# Editing a nanobody against a Streptomyces crystallin domain protein

The target is a Streptomyces killer toxin-like beta/gamma crystallin domain-containing protein.

Target sequence: MSLTKSRRRKTLQLTGTALGALVLTVATSGAAQANPMQAECSTTGAYGYVYSDWYGSDTRIDFSMTFTDMLADGHHVRARLVTTDVNNVRKNWPWHYNYGGNNTSVDVNSYATNSSGIFNWGIQVARYEGDTYLNSCTNWIV

Starting nanobody, numbered sequentially rather than by an antibody scheme: QVQLVESGGGLVQAGGSLRLSCAASGSISSSYADGWYRQAPGKQRELVAAIIRSGKIGYADSVKGRFTLSRDNAKNTVYLQMNSLKPEDTAVYYCNVRSSYQYWGQGTQVTVSS

Predicted starting complex, target first:
């Protein structure tokens, strides 16, 4: 079989793709897995998550948050809701505190309202000594 | 049960256009927020364009002015019109649809050749 160079369109290759002038659009489908509206993160000495199973407004989120102290070192743990609007502008909400020491958790049920809208949310978990930052993690529902 | 059908990806030359669609069907009568995300090899997934229920729309700075997000509520479909495509737009594009739960599409490849 000789090498052809005068034409592109050659010969007998099996593929079922439509060549030529058409842009072949591939559609993919299938049942999408339902994922809960939650985010969690761990850092050295702390863990937390935030959850909401209802996003009934684009300017308000009602959320449940749990965060845990995981080191016996005398430092406290903080956690806060974080949100973004559609322009990816981040807002950090007030801190909640756990001074209970190793193996203690704090639960928060609260809400956040932003007239610019809420598109994404997550949690930041941090460790502090007094007002001195030590480490943190942040994670988002998306 | 919800089904997401992503379409419109493909190979295109720089400067060209593509229109992505994400059609949601099943027991999802409305969404509170939808977004298109993309992930290039070796990079983290990033938000490209977002819409919330009030109709507010946002775009990543890198696509602003070139991409347009729209939604057809009657068809439960979100569209991303991508104009003036550049090689750096090459990525797998994912739709994310949120109501009581969130749902991800399986992704559609967009390849922009120089």
């Amino acid at each position: 079989m000789s090498l052809t160079k005068s034409r592109r369109r050659k010969t007998l290759q099996l593929t079922g793709t439509a060549l030529g002038a058409l842009v072949l659009t591939v559609a993919t489908s299938g049942a999408a897995q339902a994922n809960p509206m939650q985010a969690e993160c761990s850092t050295t000495g702390a863990y937390g998550y935030v959850y909401s199973d209802w996003y009934g407004s684009d300017t308000r989120i009602d959320f449940s948050m749990t965060f845990t102290d995981m080191l016996a070192d005398g430092h406290h743990v903080r956690a806060r809701l974080v949100t973004t609007d559609v322009n990816n502008v981040r807002k950090n909400w007030p801190w909640h505190y756990n001074y209970g020491g190793n193996n203690t958790s704090v639960d928060v049920n609260s809400y956040a309202t932003n007239s610019s809208g809420i598109f994404n949310w997550g949690i930041q978990v941090a460790r502090y000594e007094g007002d001195t930052y030590l480490n943190s993690c942040t994670n988002w529902i998306v | 049960q919800v089904q997401l059908v992503e379409s419109g990806g493909g190979l295109v030359q720089a400067g060209g256009s593509l229109r992505l669609s994400c059609a949601a069907s099943g027991s999802i009568s409305s969404s509170y927020a939808d977004g298109w995300y993309r992930q290039a090899p070796g990079k983290q997934r990033e938000l490209v364009a977002a819409i919330i229920r009030s109709g507010k729309i946002g775009y990543a700075d890198s696509v602003k002015g070139r991409f347009t997000l729209s939604r057809d509520n009657a068809k439960n479909t979100v569209y991303l019109q991508m104009n003036s495509l550049k090689p750096e737009d090459t990525a797998v594009y994912y739709c994310n649809v949120r109501s009581s739960y969130q749902y991800w599409g399986q992704g559609t490849q967009v390849t922009v050749s120089s």

Every structure and every verdict on binding here comes from computation, not experiment.

## The CDR2 flank

The first candidate changes the binder's Gly58 to Ser and Tyr59 to Phe, both of which only graze the target's Val86 and Asn87. Is it predicted to be a stronger binder, a weaker binder or no different?

A stronger binder, and it becomes the current lead. Ser58 hydrogen-bonds to the target's Val86 backbone and rests against Val86 and Phe119, while Phe59 makes no lasting contact. The new hydroxyl is a plausible cause, though neither edit is tried alone.

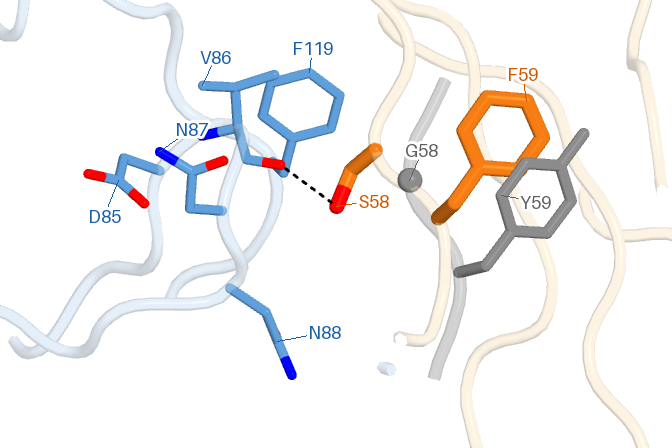
Gly58 to Ser and Tyr59 to Phe near the target's Val86, Asn87 and Phe119, with old side chains gray, new ones orange and target residues blue. Here and below, any dashes link polar atoms that lie close in one sampled model; the text follows the consensus of the predictions, so the two can differ.

The binder's Ile52 lies against the target's Asp58 and Phe119. Is Ile52 to Thr neutral for predicted binding?

No, it is highly detrimental. Thr52 gains a hydrogen bond to Asp58 but leaves Phe119, and the binder's Lys56 loses the target's Ser115 and Ser116. A polar bond seems a poor exchange for hydrophobic bulk here.

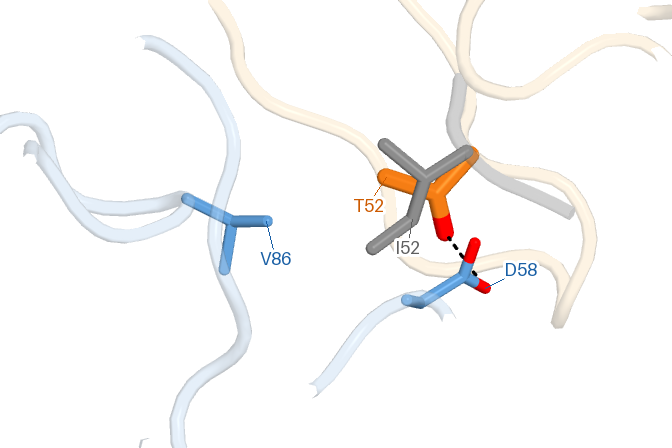
Ile52 to Thr near the target's Asp58 and Val86, with the old binder laid onto the new pose.

The next candidate pairs Ile52 to Thr with Ser58 to Arg, replacing the serine bonded to the target's Val86. Does it gain or lose predicted affinity relative to the current lead?

It loses a great deal. The binder shifts, with Thr52 touching the target's Asp58 and Phe119, and Arg58 bonding to Asn88 instead of Val86. Thr52 is already costly alone, so all we learn about arginine is that it offers no rescue.

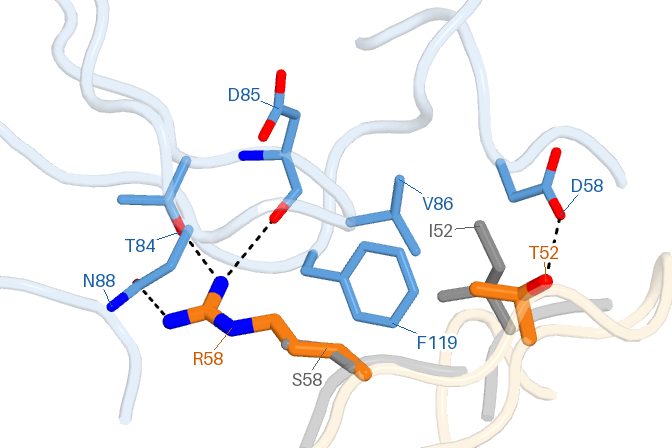
Ser58 to Arg and Ile52 to Thr near the target's Asp58, Val86, Asn88 and Phe119, with the old binder laid onto the new pose.

## CDR1 and CDR3

The binder's Ser31, in CDR1, has no consistent contact with the target. Does Ser31 to Ala compromise predicted binding?

It doesn't; it strengthens it, and the edit joins the current lead. Ala31 makes no steady contact either. Elsewhere, the binder's Tyr32 trades the target's Trp121 for Trp54, and the binder's Val2 regains a backbone hydrogen bond with the target's Ala32. Any effect is probably indirect, as the contacts give no clear explanation.

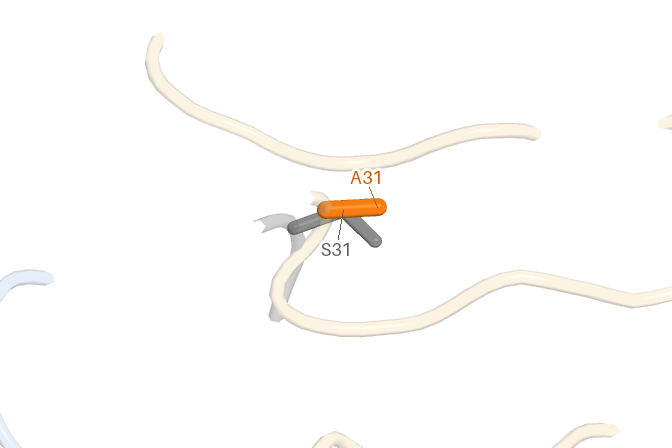
Ser31 to Ala, with the old binder laid onto the new pose and no target residue close enough to draw.

In CDR3, the binder's Ser100 just brushes the target's Met37 and Asp53. Is Ser100 to Arg expected to outperform the current lead?

No, they perform alike, and serine stays. Arg100 only skims Met37 and forms no salt bridge with Asp53, so its charge appears to go unused.

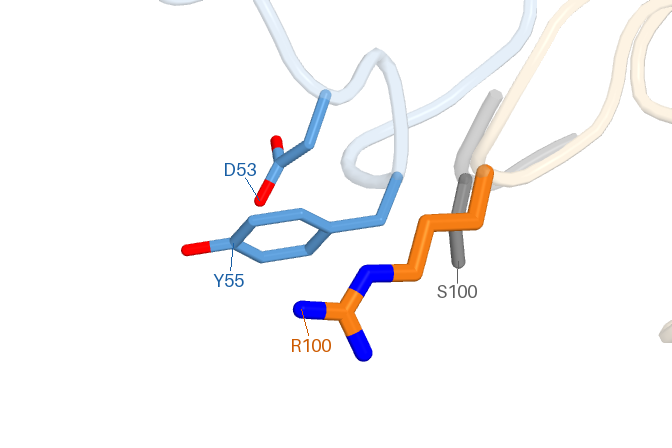
Ser100 to Arg near the target's Asp53 and Tyr55.

The binder's Tyr101 rests on the target's Ala34 and Asn35. Does Tyr101 to Arg make binding stronger, weaker or no different in the prediction?

No different, and tyrosine stays. Arg101 keeps the Ala34 contact and drops Asn35. Its long hydrocarbon stem may stand in adequately for the ring.

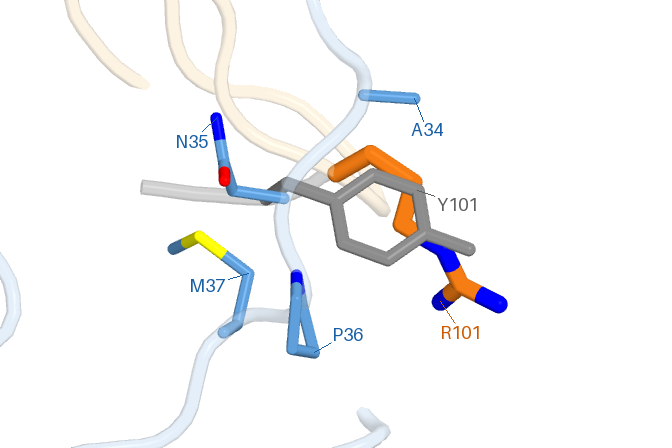
Tyr101 to Arg beside the target's Ala34, Asn35, Pro36 and Met37.

## The CDR2 tip

The binder's Ser54 hydrogen-bonds to the target's Asp58 through both backbone and side chain. Is Ser54 to Phe a neutral edit for modelled binding?

No, it is detrimental. Phe54 finds no steady partner, and the binder's Lys56 lets go of the target's Ser115 and Ser116. A ring cannot replace the hydroxyl's bond to a carboxylate, and its bulk may also unseat the loop.

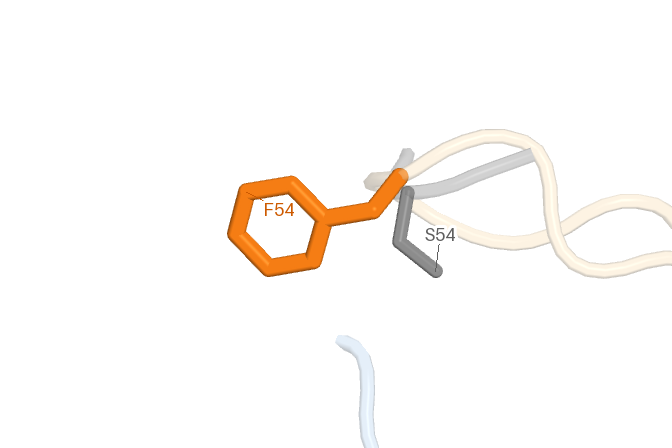
Ser54 to Phe, with the old binder laid onto the new pose and no target residue close enough to draw.

Another candidate combines Ser54 to Arg with Lys56 to Val, removing the serine that holds the target's Asp58 and the lysine that meets Ser115 and Ser116. Does predicted affinity rise or fall?

It falls sharply. Arg54 forms a salt bridge with Asp58 and takes over hydrogen bonding to the Ser115 and Ser116 backbone, while Val56 leans on the target's Val86. However, the backbone bond from binder position 54 disappears, and Ile52 leaves the target's Phe119. Those losses may outweigh the salt bridge, but the two edits cannot be judged separately.

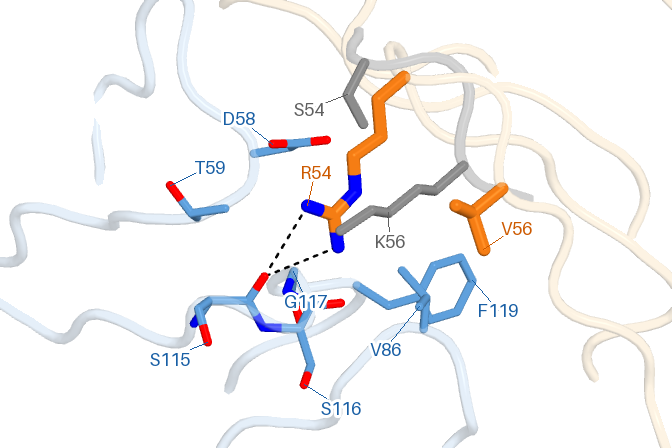
Ser54 to Arg and Lys56 to Val near the target's Asp58, Val86, Ser115 and Ser116.

## Across the three loops

The binder's Ser100 is still only in passing contact with the target's Met37 and Asp53. Does Ser100 to Leu harm predicted binding?

No, binding is intact but no better, so the edit is set aside. Leu100 reaches the target's Tyr55. With serine, arginine and leucine faring alike, this position seems tolerant.

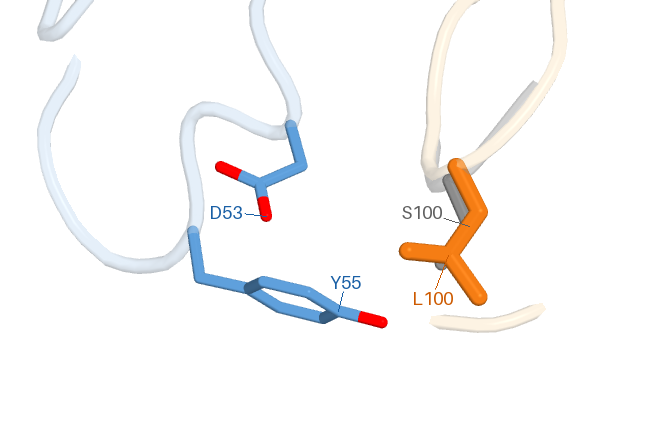
Ser100 to Leu near the target's Asp53 and Tyr55.

Now come Ala33 to Tyr, Ile52 to Leu and Ser100 to Arg together. The binder's Ala33 has no steady contact, Ile52 meets the target's Asp58 and Phe119, and Ser100 grazes Met37 and Asp53. Is this candidate predicted to outperform the current lead?

Yes, and all three edits are carried forward. Tyr33 settles against the target's Phe119, and Leu52 adds Gly117 while keeping Asp58 and Phe119. Arg100 bonds to the target's Asp53 backbone and lies on Tyr55. Fuller hydrophobic cover of Phe119 is a likely reason, since Arg100 alone made no difference earlier, but no single edit can claim the gain.

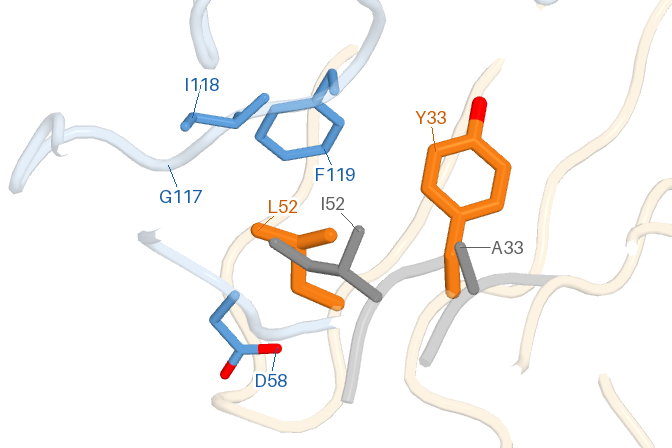
Ile52 to Leu and Ala33 to Tyr beside the target's Asp58, Gly117, Ile118 and Phe119.

The binder's Ser58 bonds to the target's Val86 backbone and touches Phe119. Is Ser58 to Phe predicted to give a stronger binder, a weaker binder or no change?

A much weaker binder. Phe58 still contacts Val86 and Phe119, but the hydrogen bond is gone and the binder moves on the target. Despite its hydrophobic neighbours, this spot seems to suit a small hydrogen-bond donor.

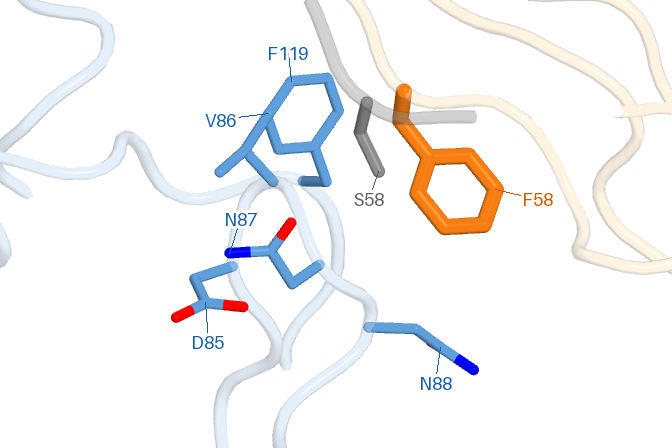
Ser58 to Phe near the target's Val86, Asn88 and Phe119.

The binder's Leu52 touches the target's Asp58, Gly117 and Phe119, and Ser58 holds the Val86 backbone. Are Leu52 to His and Ser58 to Val together neutral for computed binding?

No, they are very detrimental. His52 keeps only Asp58, and Val58 touches Val86 and Phe119 without a hydrogen bond. The binder's Arg53 and Ser54 also lose their bonds to the target's Asp58. Either edit could be responsible, since one reduces packing and the other removes a hydroxyl.

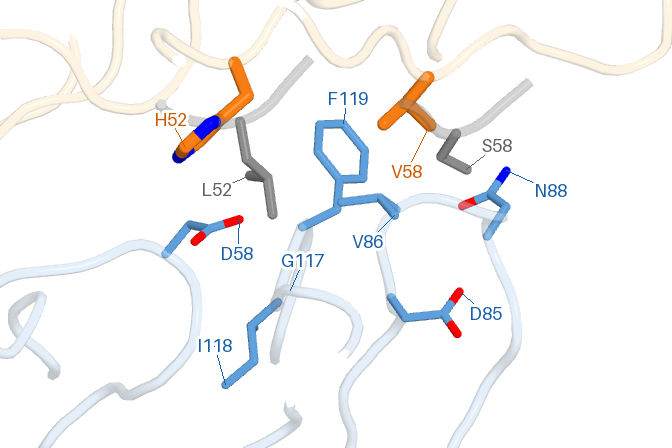
Ser58 to Val and Leu52 to His near the target's Asp58, Val86, Gly117 and Phe119.

In CDR1, the binder's Ser30 lightly touches the target's Tyr55. Does Ser30 to Met gain or lose predicted affinity?

Neither, and serine stays. Met30 makes no lasting contact, which suggests it sits outside the working interface. The binder's Arg53 loses a backbone bond to the target's Asp58 without evident cost.

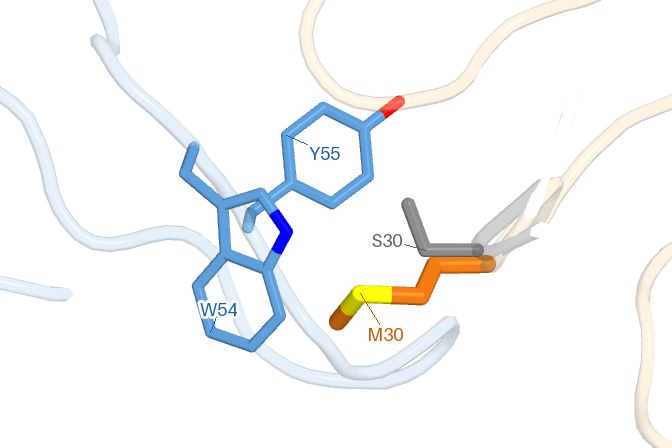
Ser30 to Met near the target's Trp54 and Tyr55.

Consider Tyr33 to Val, Leu52 to Thr and Arg100 to Ser. The binder's Tyr33 and Leu52 both cover the target's Phe119, while Arg100 meets Asp53 and Tyr55. Do these edits compromise predicted binding?

Yes, binding is compromised. Val33 has no steady contact, Thr52 touches only the target's Asp58, and Ser100 skims Met37 and Tyr55. Uncovering Phe119 is a plausible cause, in keeping with the earlier threonine result, though the three edits are confounded.

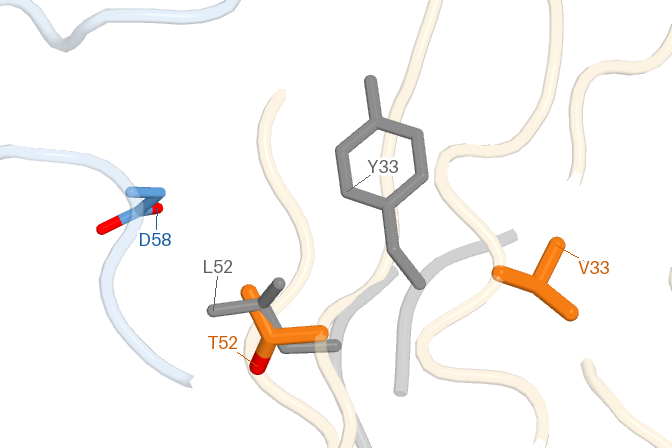
Leu52 to Thr and Tyr33 to Val with the target's Asp58, the old binder laid onto the new pose.

Take Tyr33 to Leu with Ser58 to His, replacing the binder's ring on the target's Phe119 and its hydroxyl on Val86. Is this candidate expected to outperform the current lead?

No, it underperforms by a wide margin. Leu33 still meets Phe119, and His58 touches Val86 and Phe119 but hydrogen-bonds to the target's Asp58 instead of Val86. Losing the Val86 bond fits the other results at binder position 58, although leucine may share the blame.

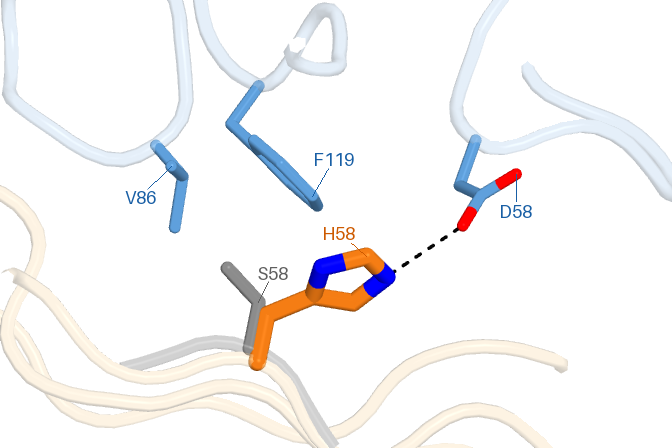
Ser58 to His near the target's Asp58, Val86 and Phe119, with the old binder laid onto the new pose.

## The whole interface

The best design carries Ser31 to Ala, Ala33 to Tyr, Ile52 to Leu, Gly58 to Ser, Tyr59 to Phe and Ser100 to Arg. It is predicted to bind far better than the start, with a confidently modelled interface.

Final sequence: QVQLVESGGGLVQAGGSLRLSCAASGSISSAYYDGWYRQAPGKQRELVAAILRSGKISFADSVKGRFTLSRDNAKNTVYLQMNSLKPEDTAVYYCNVRSRYQYWGQGTQVTVSS

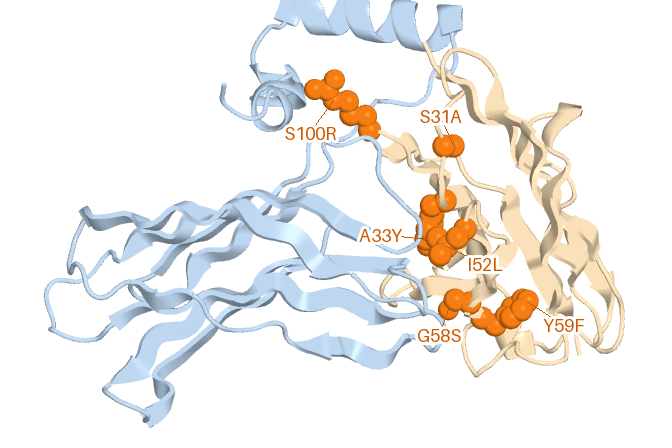
The final complex, with the target pale blue, the binder pale orange and side chains that differ from the start as orange spheres.

The predictions favor hydrophobic cover of the target's Phe119, with leucine or isoleucine at binder position 52 and, less certainly, tyrosine at 33. They also favor serines at binder positions 54 and 58, bonding to the target's Asp58 and the Val86 backbone respectively. Alanine at binder position 31 helps for unclear reasons, while positions 30, 100 and 101 tolerate the edits tried.

The binder's Arg98 and Gln102 supply hydrogen bonds to the target's backbone at Phe119, Asn35 and Ile141, and its Tyr103 lies along the target's Ala32 to Ala34. These binder residues are never edited, so their requirements are untested.

The edits to avoid, according to the predictions, are polar side chains at binder position 52 and larger replacements for Ser54 or Ser58, even when they offer a new hydrogen bond or salt bridge.